# Designing a minibinder for a YceD family protein

The target is a YceD family protein from an unclassified Arenimonas.

Target sequence: MSVTLPPQLDVWRMVANQRRFEGSLPLAHMPRLAGVLADAEGDCSYVVEFYRDPLKLDVMHIQLNTVFHLICQRTLERFALPVAIDQRLGLISDEAQEASLPEDMEAVLIEGHGEVSPAQLIEDELLLAVPLVPVNPDASDLDPKWSGDEAVEEEKSSPFAALKALKDNT

Starting binder: SKSESKRLFKRLDKRIEEFSDELTDDERRALRAIMNFFRSLIDRTDDEEVARELVTMLFILIIEIVEIILRRRRRQ

Co-folded model of the target and the binder:
């Protein structure tokens, strides 16, 4: 049974208490994302963790898994695209702190009392995972170990590469 | 605070830059002009929710423009 994700969180209290939230959200409840999908059927599973890492950085760690239903721009047929996201956000209170974050960690400047909407942050991450040009990957020269790794991410994050492969095969 | 919207804009900008290798100079210039226009709109608002909506509108617009570009190439 899923624990309901709070609509607002005090991130500093969440870090101090090392809070972890896990559950699922229907895609239909994400209006910005639903507007760019072929349909909003299904759920996104999430794990959202707040902690201070070994380097003493305050982190909001977002892990998401879902399936997007999209229309292939080449075949005009619907297809399903598995999406896995693993995002670490460095919580900072001063813009100068951004320079001290690892290159693979994005900064979020927290002003005021530290309130954020975790559902909106989740929707933000999912929205930017939608391919600019959805193309159903055909048989690929790439290894099936594509799970969210570089080969699968390359096709998902570089729609032109997938389109060029399709054209070259004809 | 618009920190979240600025982060989202930077990620979209990076995706467009990675995509730009497939575009002509005129197409790159057009997309860059659109990106710059939305950046100025986002910079003028103080409301994070409005800024998020602007990033969403930009993303949808970019998807549609790229689709038009690719369809024109198929007809040539």
């Amino acid at each position: 049974m899923s624990v309901t994700l709070p609509p607002q969180l005090d991130v500093w209290r969440m870090v101090a208490n090392q809070r972890r939230f896990e559950g699922s959200l229907p895609l239909a409840h994400m209006p910005r994302l639903a507007g760019v999908l072929a349909d909003a059927e299904g759920d996104c599973s999430y794990v959202v963790e707040f902690y201070r890492d070994p380097l003493k950085l305050d982190v909001m760690h977002i892990q998401l898994n879902t399936v997007f239903h999209l229309i292939c721009q080449r075949t005009l047929e619907r297809f399903a695209l598995p999406v896995a996201i693993d995002q670490r956000l460095g919580l900072i209170s001063d813009e100068a702190q951004e320079a001290s974050l690892p290159e693979d960690m994005e900064a979020v400047l927290i002003e005021g009392h530290g309130e954020v909407s975790p559902a909106q942050l989740i929707e933000d991450e999912l929205l930017l995972a939608v391919p600019l040009v959805p193309v159903n990957p055909d048989a690929s020269d790439l290894d099936p170990k594509w799970s969210g790794d570089e080969a699968v991410e390359e096709e998902k994050s570089s729609p032109f590469a997938a389109l060029k492969a399709l054209k070259d095969n004809t | 605070s618009k920190s979240e919207s600025k982060r989202l804009f930077k990620r979209l900008d990076k995706r467009i830059e990675e995509f730009s290798d497939e575009l002509t100079d005129d197409e790159r210039r057009a997309l860059r002009a659109i990106m710059n226009f939305f950046r100025s709109l986002i910079d003028r608002t103080d409301d994070e929710e409005v800024a998020r909506e602007l990033v969403t509108m930009l993303f949808i617009l970019i998807i549609e423009i790229v689709e038009i570009i690719l369809r024109r190439r198929r007809r040539q």

All structures and binding outcomes here are computed predictions, and none has been measured.

## 1. S1R + F59A

Binder S1 touches target E111, while F59, in helix 3, rests against target L127, L128, V130 and L132. What follows from lengthening the first and trimming the second?

Prediction: Affinity falls. R1 makes a backbone hydrogen bond to E111, but A59 only grazes L127 and L128. Alanine probably leaves this hydrophobic patch underfilled.

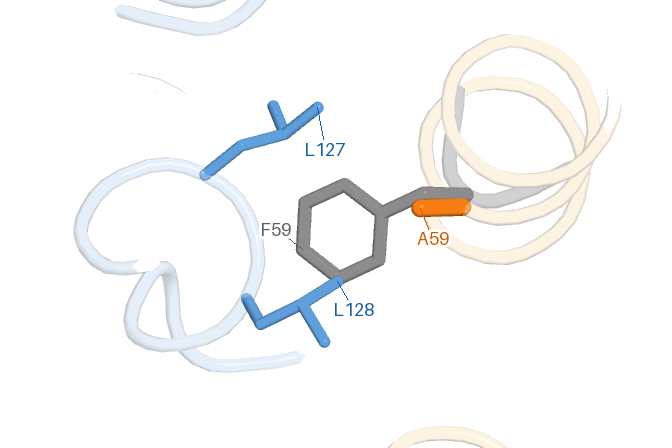
F59A by target L127 and L128, old binder overlaid on the new pose, with the old side chain gray, the new orange and target residues blue. Here and below, any dashes link polar atoms that lie close in one sampled model; the text counts only contacts that most of the models share.

## 2. E4Q + L8F

In helix 1, E4 touches target L121 near the like-charged D124, and L8 contacts target D124 and L128. How do an amide and a ring fare here?

Prediction: This is a poorer predicted binder. Q4 removes the charge conflict, but F8 keeps only L128, and binder R11 stops packing against target E106. The ring may fit less well than leucine.

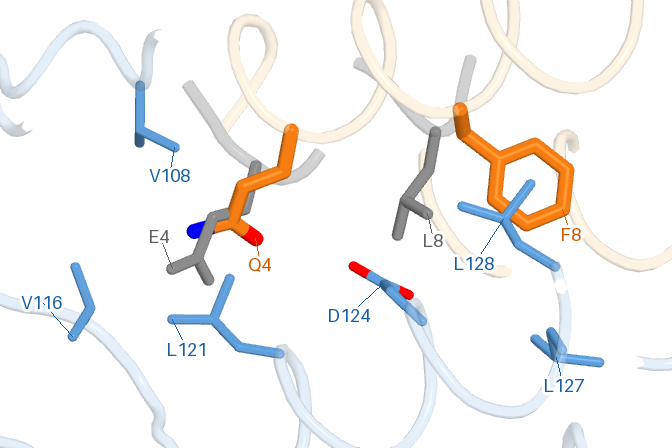
E4Q + L8F near target L121, D124 and L128.

## 3. S1N + R73I

Binder S1 sits against target E111, and binder R73 has no consistent partner. Does changing both ends matter?

Prediction: The mutant shows a predicted loss. N1 merely brushes target L109 and E111, while I73 reaches target L163. These contacts offer no clear explanation.

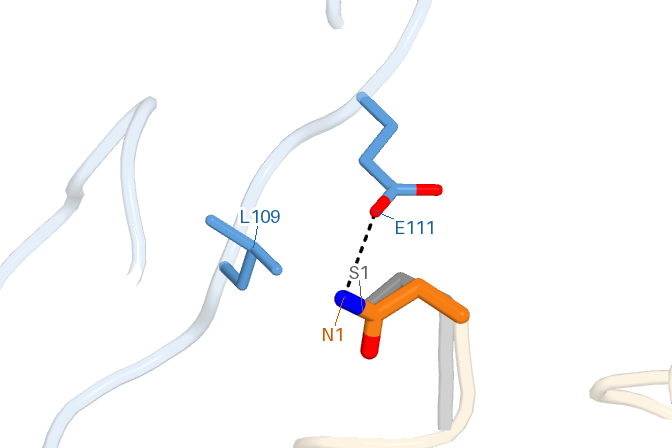
S1N near target L109 and E111, old binder overlaid on the new pose.

## 4. L8Q + I63V

Binder L8 lies against target D124 and L128, and I63 against target L132. What happens when one turns polar and the other shrinks?

Prediction: Affinity drops. Q8 keeps both neighbours, but V63 scarcely reaches L132. Both swaps plausibly reduce hydrophobic cover over the target's leucines.

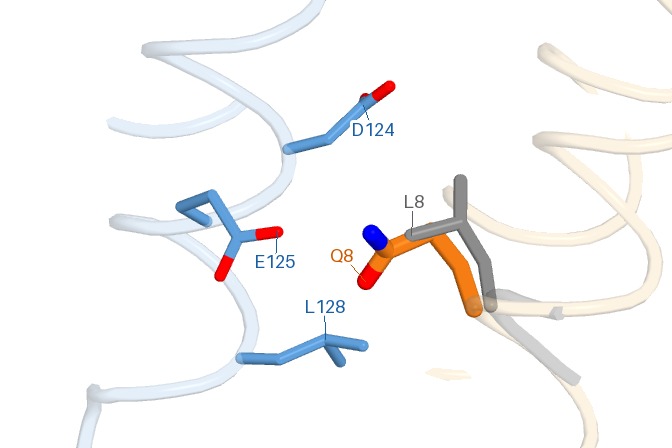
L8Q beside target D124, E125 and L128, old binder overlaid on the new pose.

## 5. R7D + L70K

Binder R7 touches target L89 and forms salt bridges with E106 and E125. Binder L70 contacts target V133 and F160. What do the new charges do?

Prediction: They give a poorer predicted binder. D7 hydrogen-bonds to the backbone of target L109 but forfeits both bridges, and K70 keeps only V133. An acid likely suits this acidic region badly.

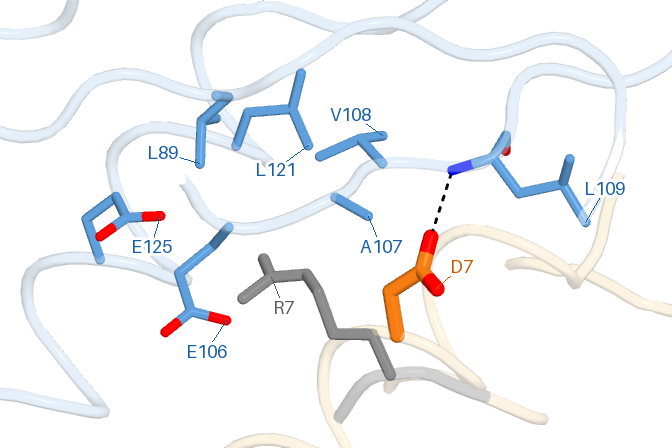
R7D near target E106, L109 and E125.

## 6. F59I + L70Y

Binder F59 covers target L127, L128, V130 and L132, while L70 meets target V133 and F160. What if one loses a ring and the other gains one?

Prediction: Affinity is about unchanged. I59 makes only glancing contact with L127 and L128, and Y70 lies against target Q73 and V133. Binder R11 gains a hydrogen bond to target Q87, so gains and losses may cancel.

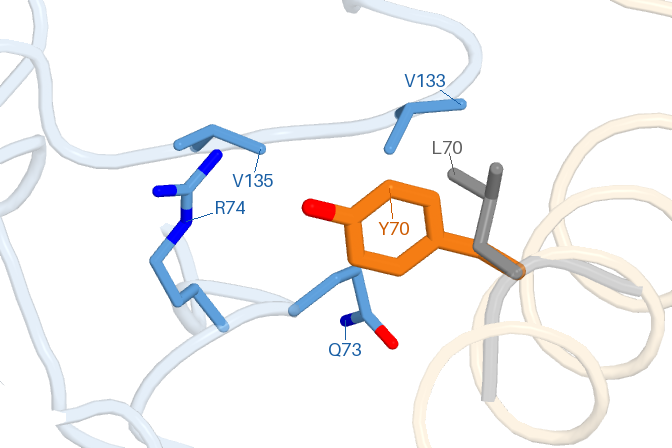
L70Y by target Q73 and V133, old binder overlaid on the new pose.

## 7. R11K + E18S

Binder R11 bridges to target E106 and E125 and leans on L128, whereas E18 has no stable contact. How do lysine and serine compare?

Prediction: The result is a predicted loss. K11 retains those contacts and hydrogen-bonds to target Q87, while S18 stays unengaged. The pose shifts, but the contacts do not account for the decline.

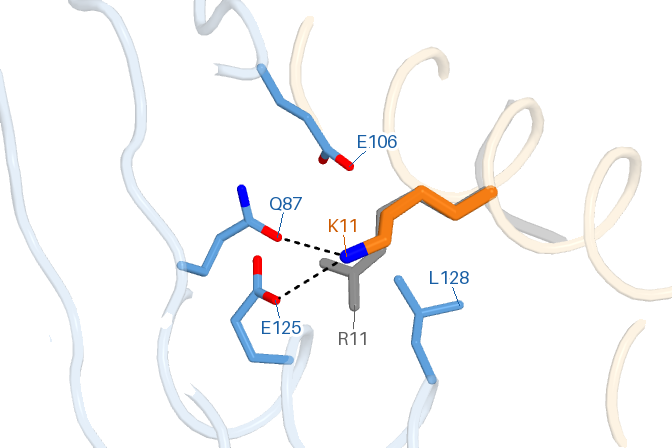
R11K among target Q87, E106, E125 and L128, old binder overlaid on the new pose.

## 8. R7F + I60K

Binder R7 pairs with target E106 and E125, and I60 touches target V36. What comes of removing a positive charge from helix 1 and adding one to helix 3?

Prediction: Affinity rises sharply, and this mutant becomes the incumbent. F7 nestles among target I92, E95, E98, A107 and L109, while K60 contacts G35 and V36. In the shifted pose, binder K6 bridges to target E95 and I16 reaches L132. Burying the ring may outweigh the lost salt bridges, though neither swap is tested alone.

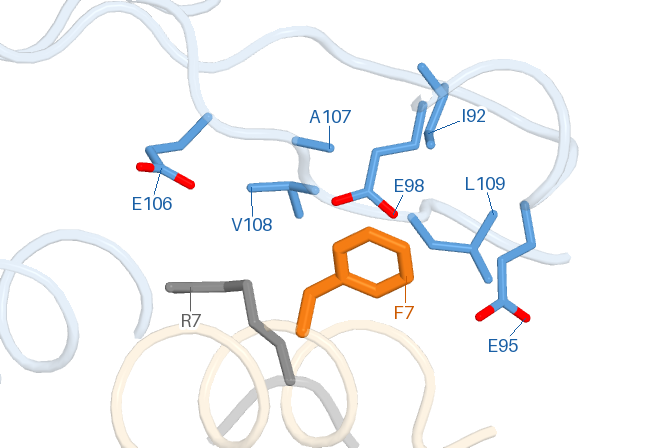
R7F among target I92, E95, E98, A107 and L109.

## 9. E4H + F7L

In the incumbent, E4 touches target V116, and F7 fills the site around target I92, A107 and L109. How do histidine and leucine fare?

Prediction: Affinity declines. H4 meets target V108, and L7 keeps only A107. Binder S3 loses its hydrogen bond to L109, and K6 its bridge to E95. Leucine seems too small to replace the ring.

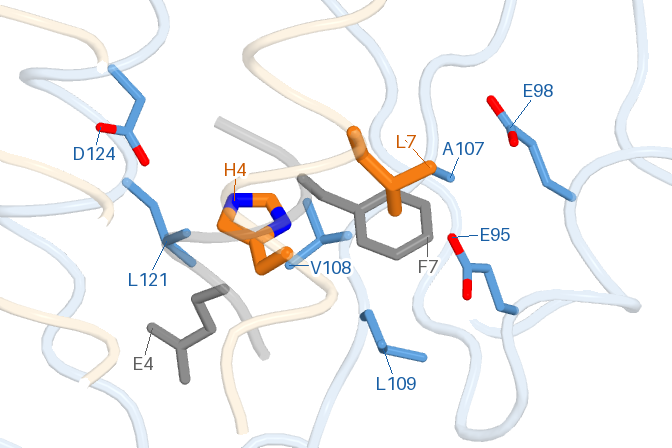
E4H + F7L near target A107, V108 and L109.

## 10. R11Y + R52E

Binder R11 engages target Q87, E106, E125 and L128. Binder R52 bridges to target D124, despite lying near the positive R32. What does replacing both arginines do?

Prediction: It brings a large predicted loss. The binder adopts a different pose, in which neither new residue holds a contact. Giving up salt bridges on two helices probably undoes the alignment.

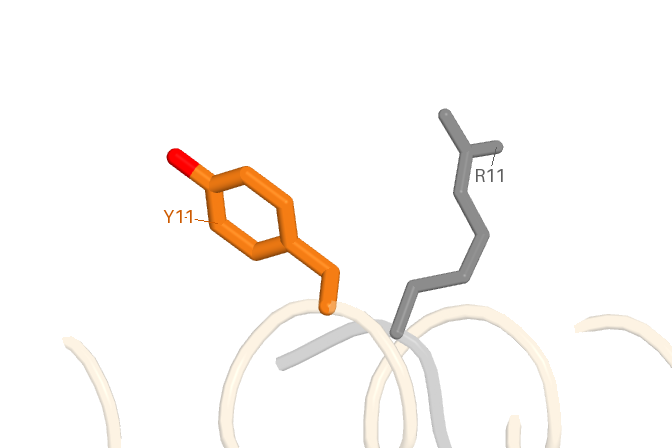
R11Y, with the old binder overlaid on the new pose.

## 11. R15V + R52Y

Binder R15 hydrogen-bonds to the backbone of target L128 and V130, while R52 pairs with target D124. What happens with uncharged residues at both?

Prediction: The mutant is a far poorer predicted binder. No reliable pose emerges, so its contacts cannot be read. Valine cannot make those side-chain hydrogen bonds, nor tyrosine the salt bridge, and either could matter.

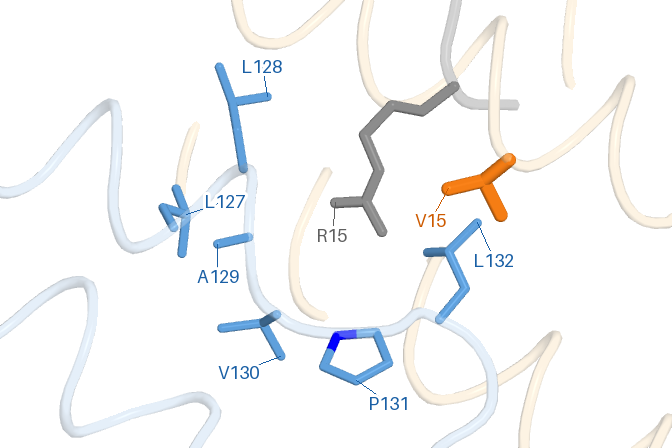
R15V near target L128, V130 and L132, with the mutant overlaid on the earlier design's pose.

## 12. R11I + R15K

A helical turn apart, binder R11 holds target E106 and E125, and R15 holds the backbone of target L128 and V130. How do isoleucine and lysine compare?

Prediction: Affinity falls steeply. The binder sits differently, and neither I11 nor K15 finds a lasting partner. As with R11Y, losing the charge at 11 is a plausible cause.

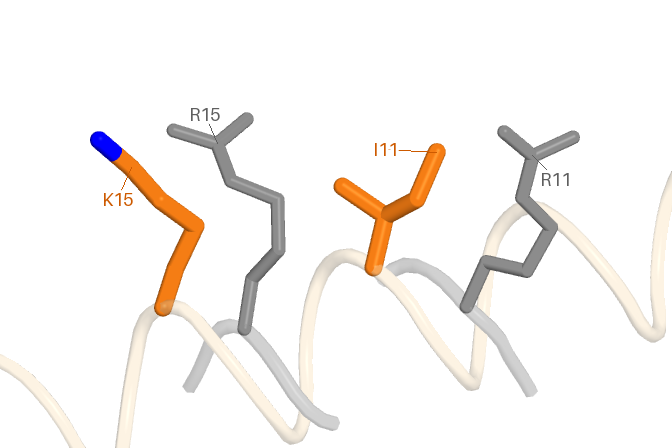
R11I + R15K, with the old binder overlaid on the new pose.

## 13. L8F + R15K

Binder L8 contacts target D124 and L128, and R15 binds the backbone of L128 and V130. What does this pairing of earlier swaps yield?

Prediction: Another large predicted loss follows. K15 preserves the backbone bonds, and F8 adds target L127. However, the S3 bond to target L109, the K6 bridge to E95 and the R11 bridge to E106 disappear. The bulkier F8 may displace helix 1.

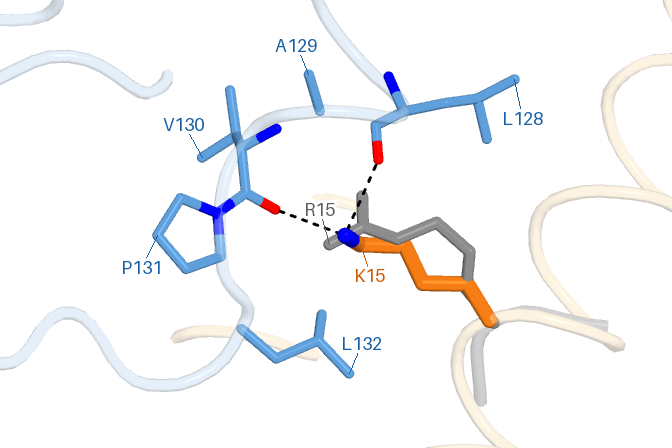
R15K beside target L128, V130 and L132, old binder overlaid on the new pose.

## 14. R15V + R52K

Binder R15 bonds to the target backbone at L128 and V130, and R52 bridges to target D124. What if valine at 15 comes with lysine at 52?

Prediction: Affinity holds roughly steady. V15 rests on target L132, and K52 keeps the D124 bridge. Only position 52 differs from mutant 11, which suggests that its positive charge matters and that R15 can be spared in this setting.

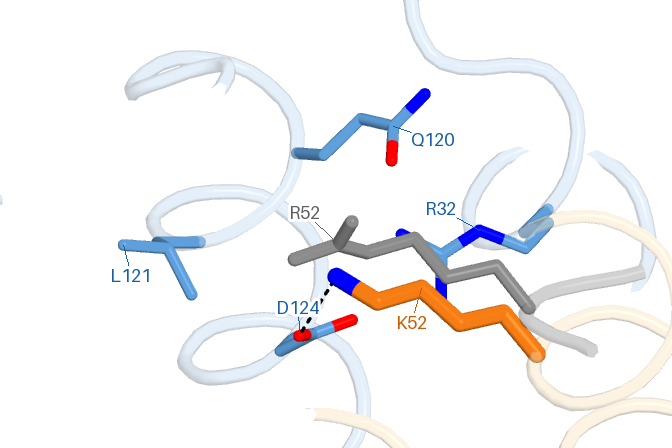
R52K near target R32, Q120 and D124.

## 15. S3V + R15Q

Binder S3 hydrogen-bonds to the backbone of target L109, as R15 does to L128 and V130. What is the effect of valine and glutamine?

Prediction: This mutant is a poorer predicted binder. V3 still touches target L109 and E111 but lacks the hydrogen bond, and Q15 bonds only to L128. Since mutant 14 manages without R15, the missing serine hydroxyl is the likelier cause.

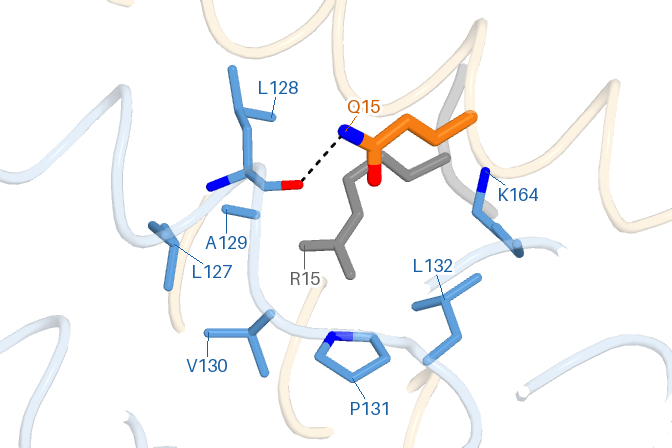
R15Q near target L128 and V130.

## 16. A30I + F59L

A30, in binder helix 2, has no regular partner, while F59 now contacts target V36, L127, V130 and L132. What follows from enlarging one and shrinking the other?

Prediction: A predicted gain makes this the new incumbent. I30 reaches target L163, L59 rests on L127 alone, and binder R15 adds contact with L132. The new hydrophobic contact on helix 2 may help, but the swaps cannot be credited separately.

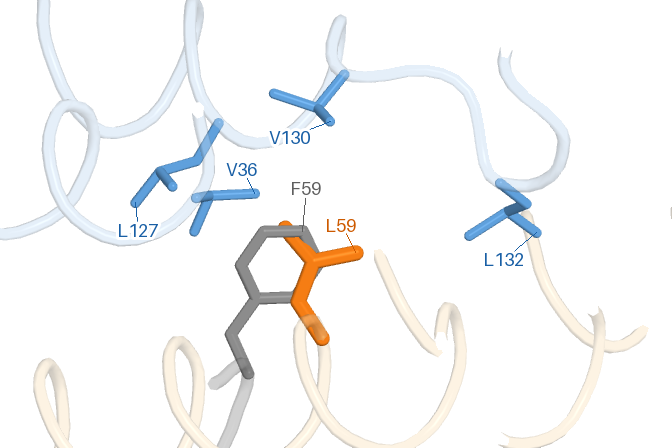
F59L near target V36, L127, V130 and L132.

## 17. I16V + V66I

Binder I16 lies against target L132, while V66 only skims L132 and V133. Does moving a methyl group between them matter?

Prediction: Affinity stays much the same. I66 settles onto L132 as V16 recedes and binder F19 loses touch with it. The changes appear to offset each other.

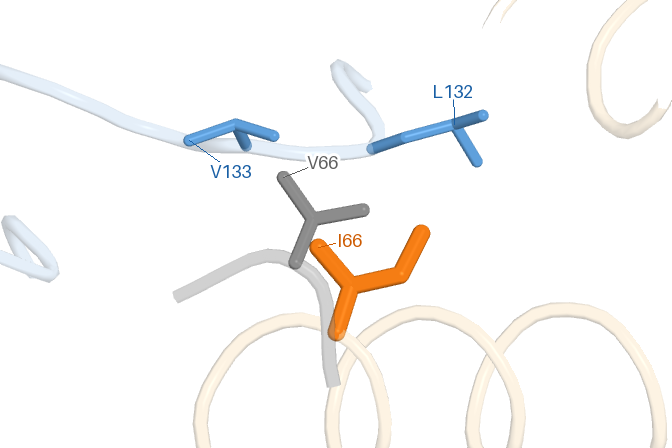
V66I beside target L132 and V133.

## What this target wants

The best design is mutant 16, which carries R7F + I60K + A30I + F59L. It is a far better predicted binder than the start, with a confidently modelled interface.

Final binder: SKSESKFLFKRLDKRIEEFSDELTDDERRILRAIMNFFRSLIDRTDDEEVARELVTMLLKLIIEIVEIILRRRRRQ

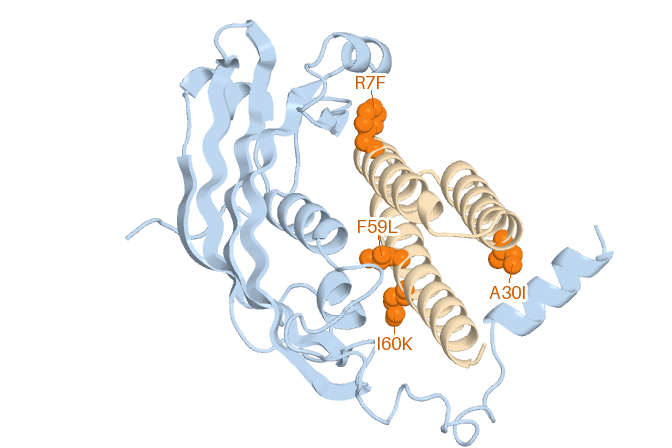
The final complex, with the target pale blue, the binder pale orange and side chains that differ from the start as orange spheres.

On binder helix 1, the predictions favor an aromatic ring at 7 against target I92, A107 and L109, serine at 3 for the L109 backbone, and leucine at 8 against L128. They favor arginine at 11 for target E106 and E125, with K6, K10 and K14 meeting further glutamates. Position 15 is more forgiving, accepting valine in one pairing.

On helix 3, they favor arginine or lysine at 52 for target D124 and a sizeable hydrophobic residue at 59 for L127. K60, beside target V36, arrives only together with F7, so its own value is unknown. Binder I16, F19, I63 and L70 cover target L132 and V133, while I30 and I34 on helix 2 meet L163.

The predictions argue against losing the positive charge at 11 or 52, an acid or leucine at 7, phenylalanine or glutamine at 8, and alanine at 59. All these swaps come in pairs, so each preference remains an inference.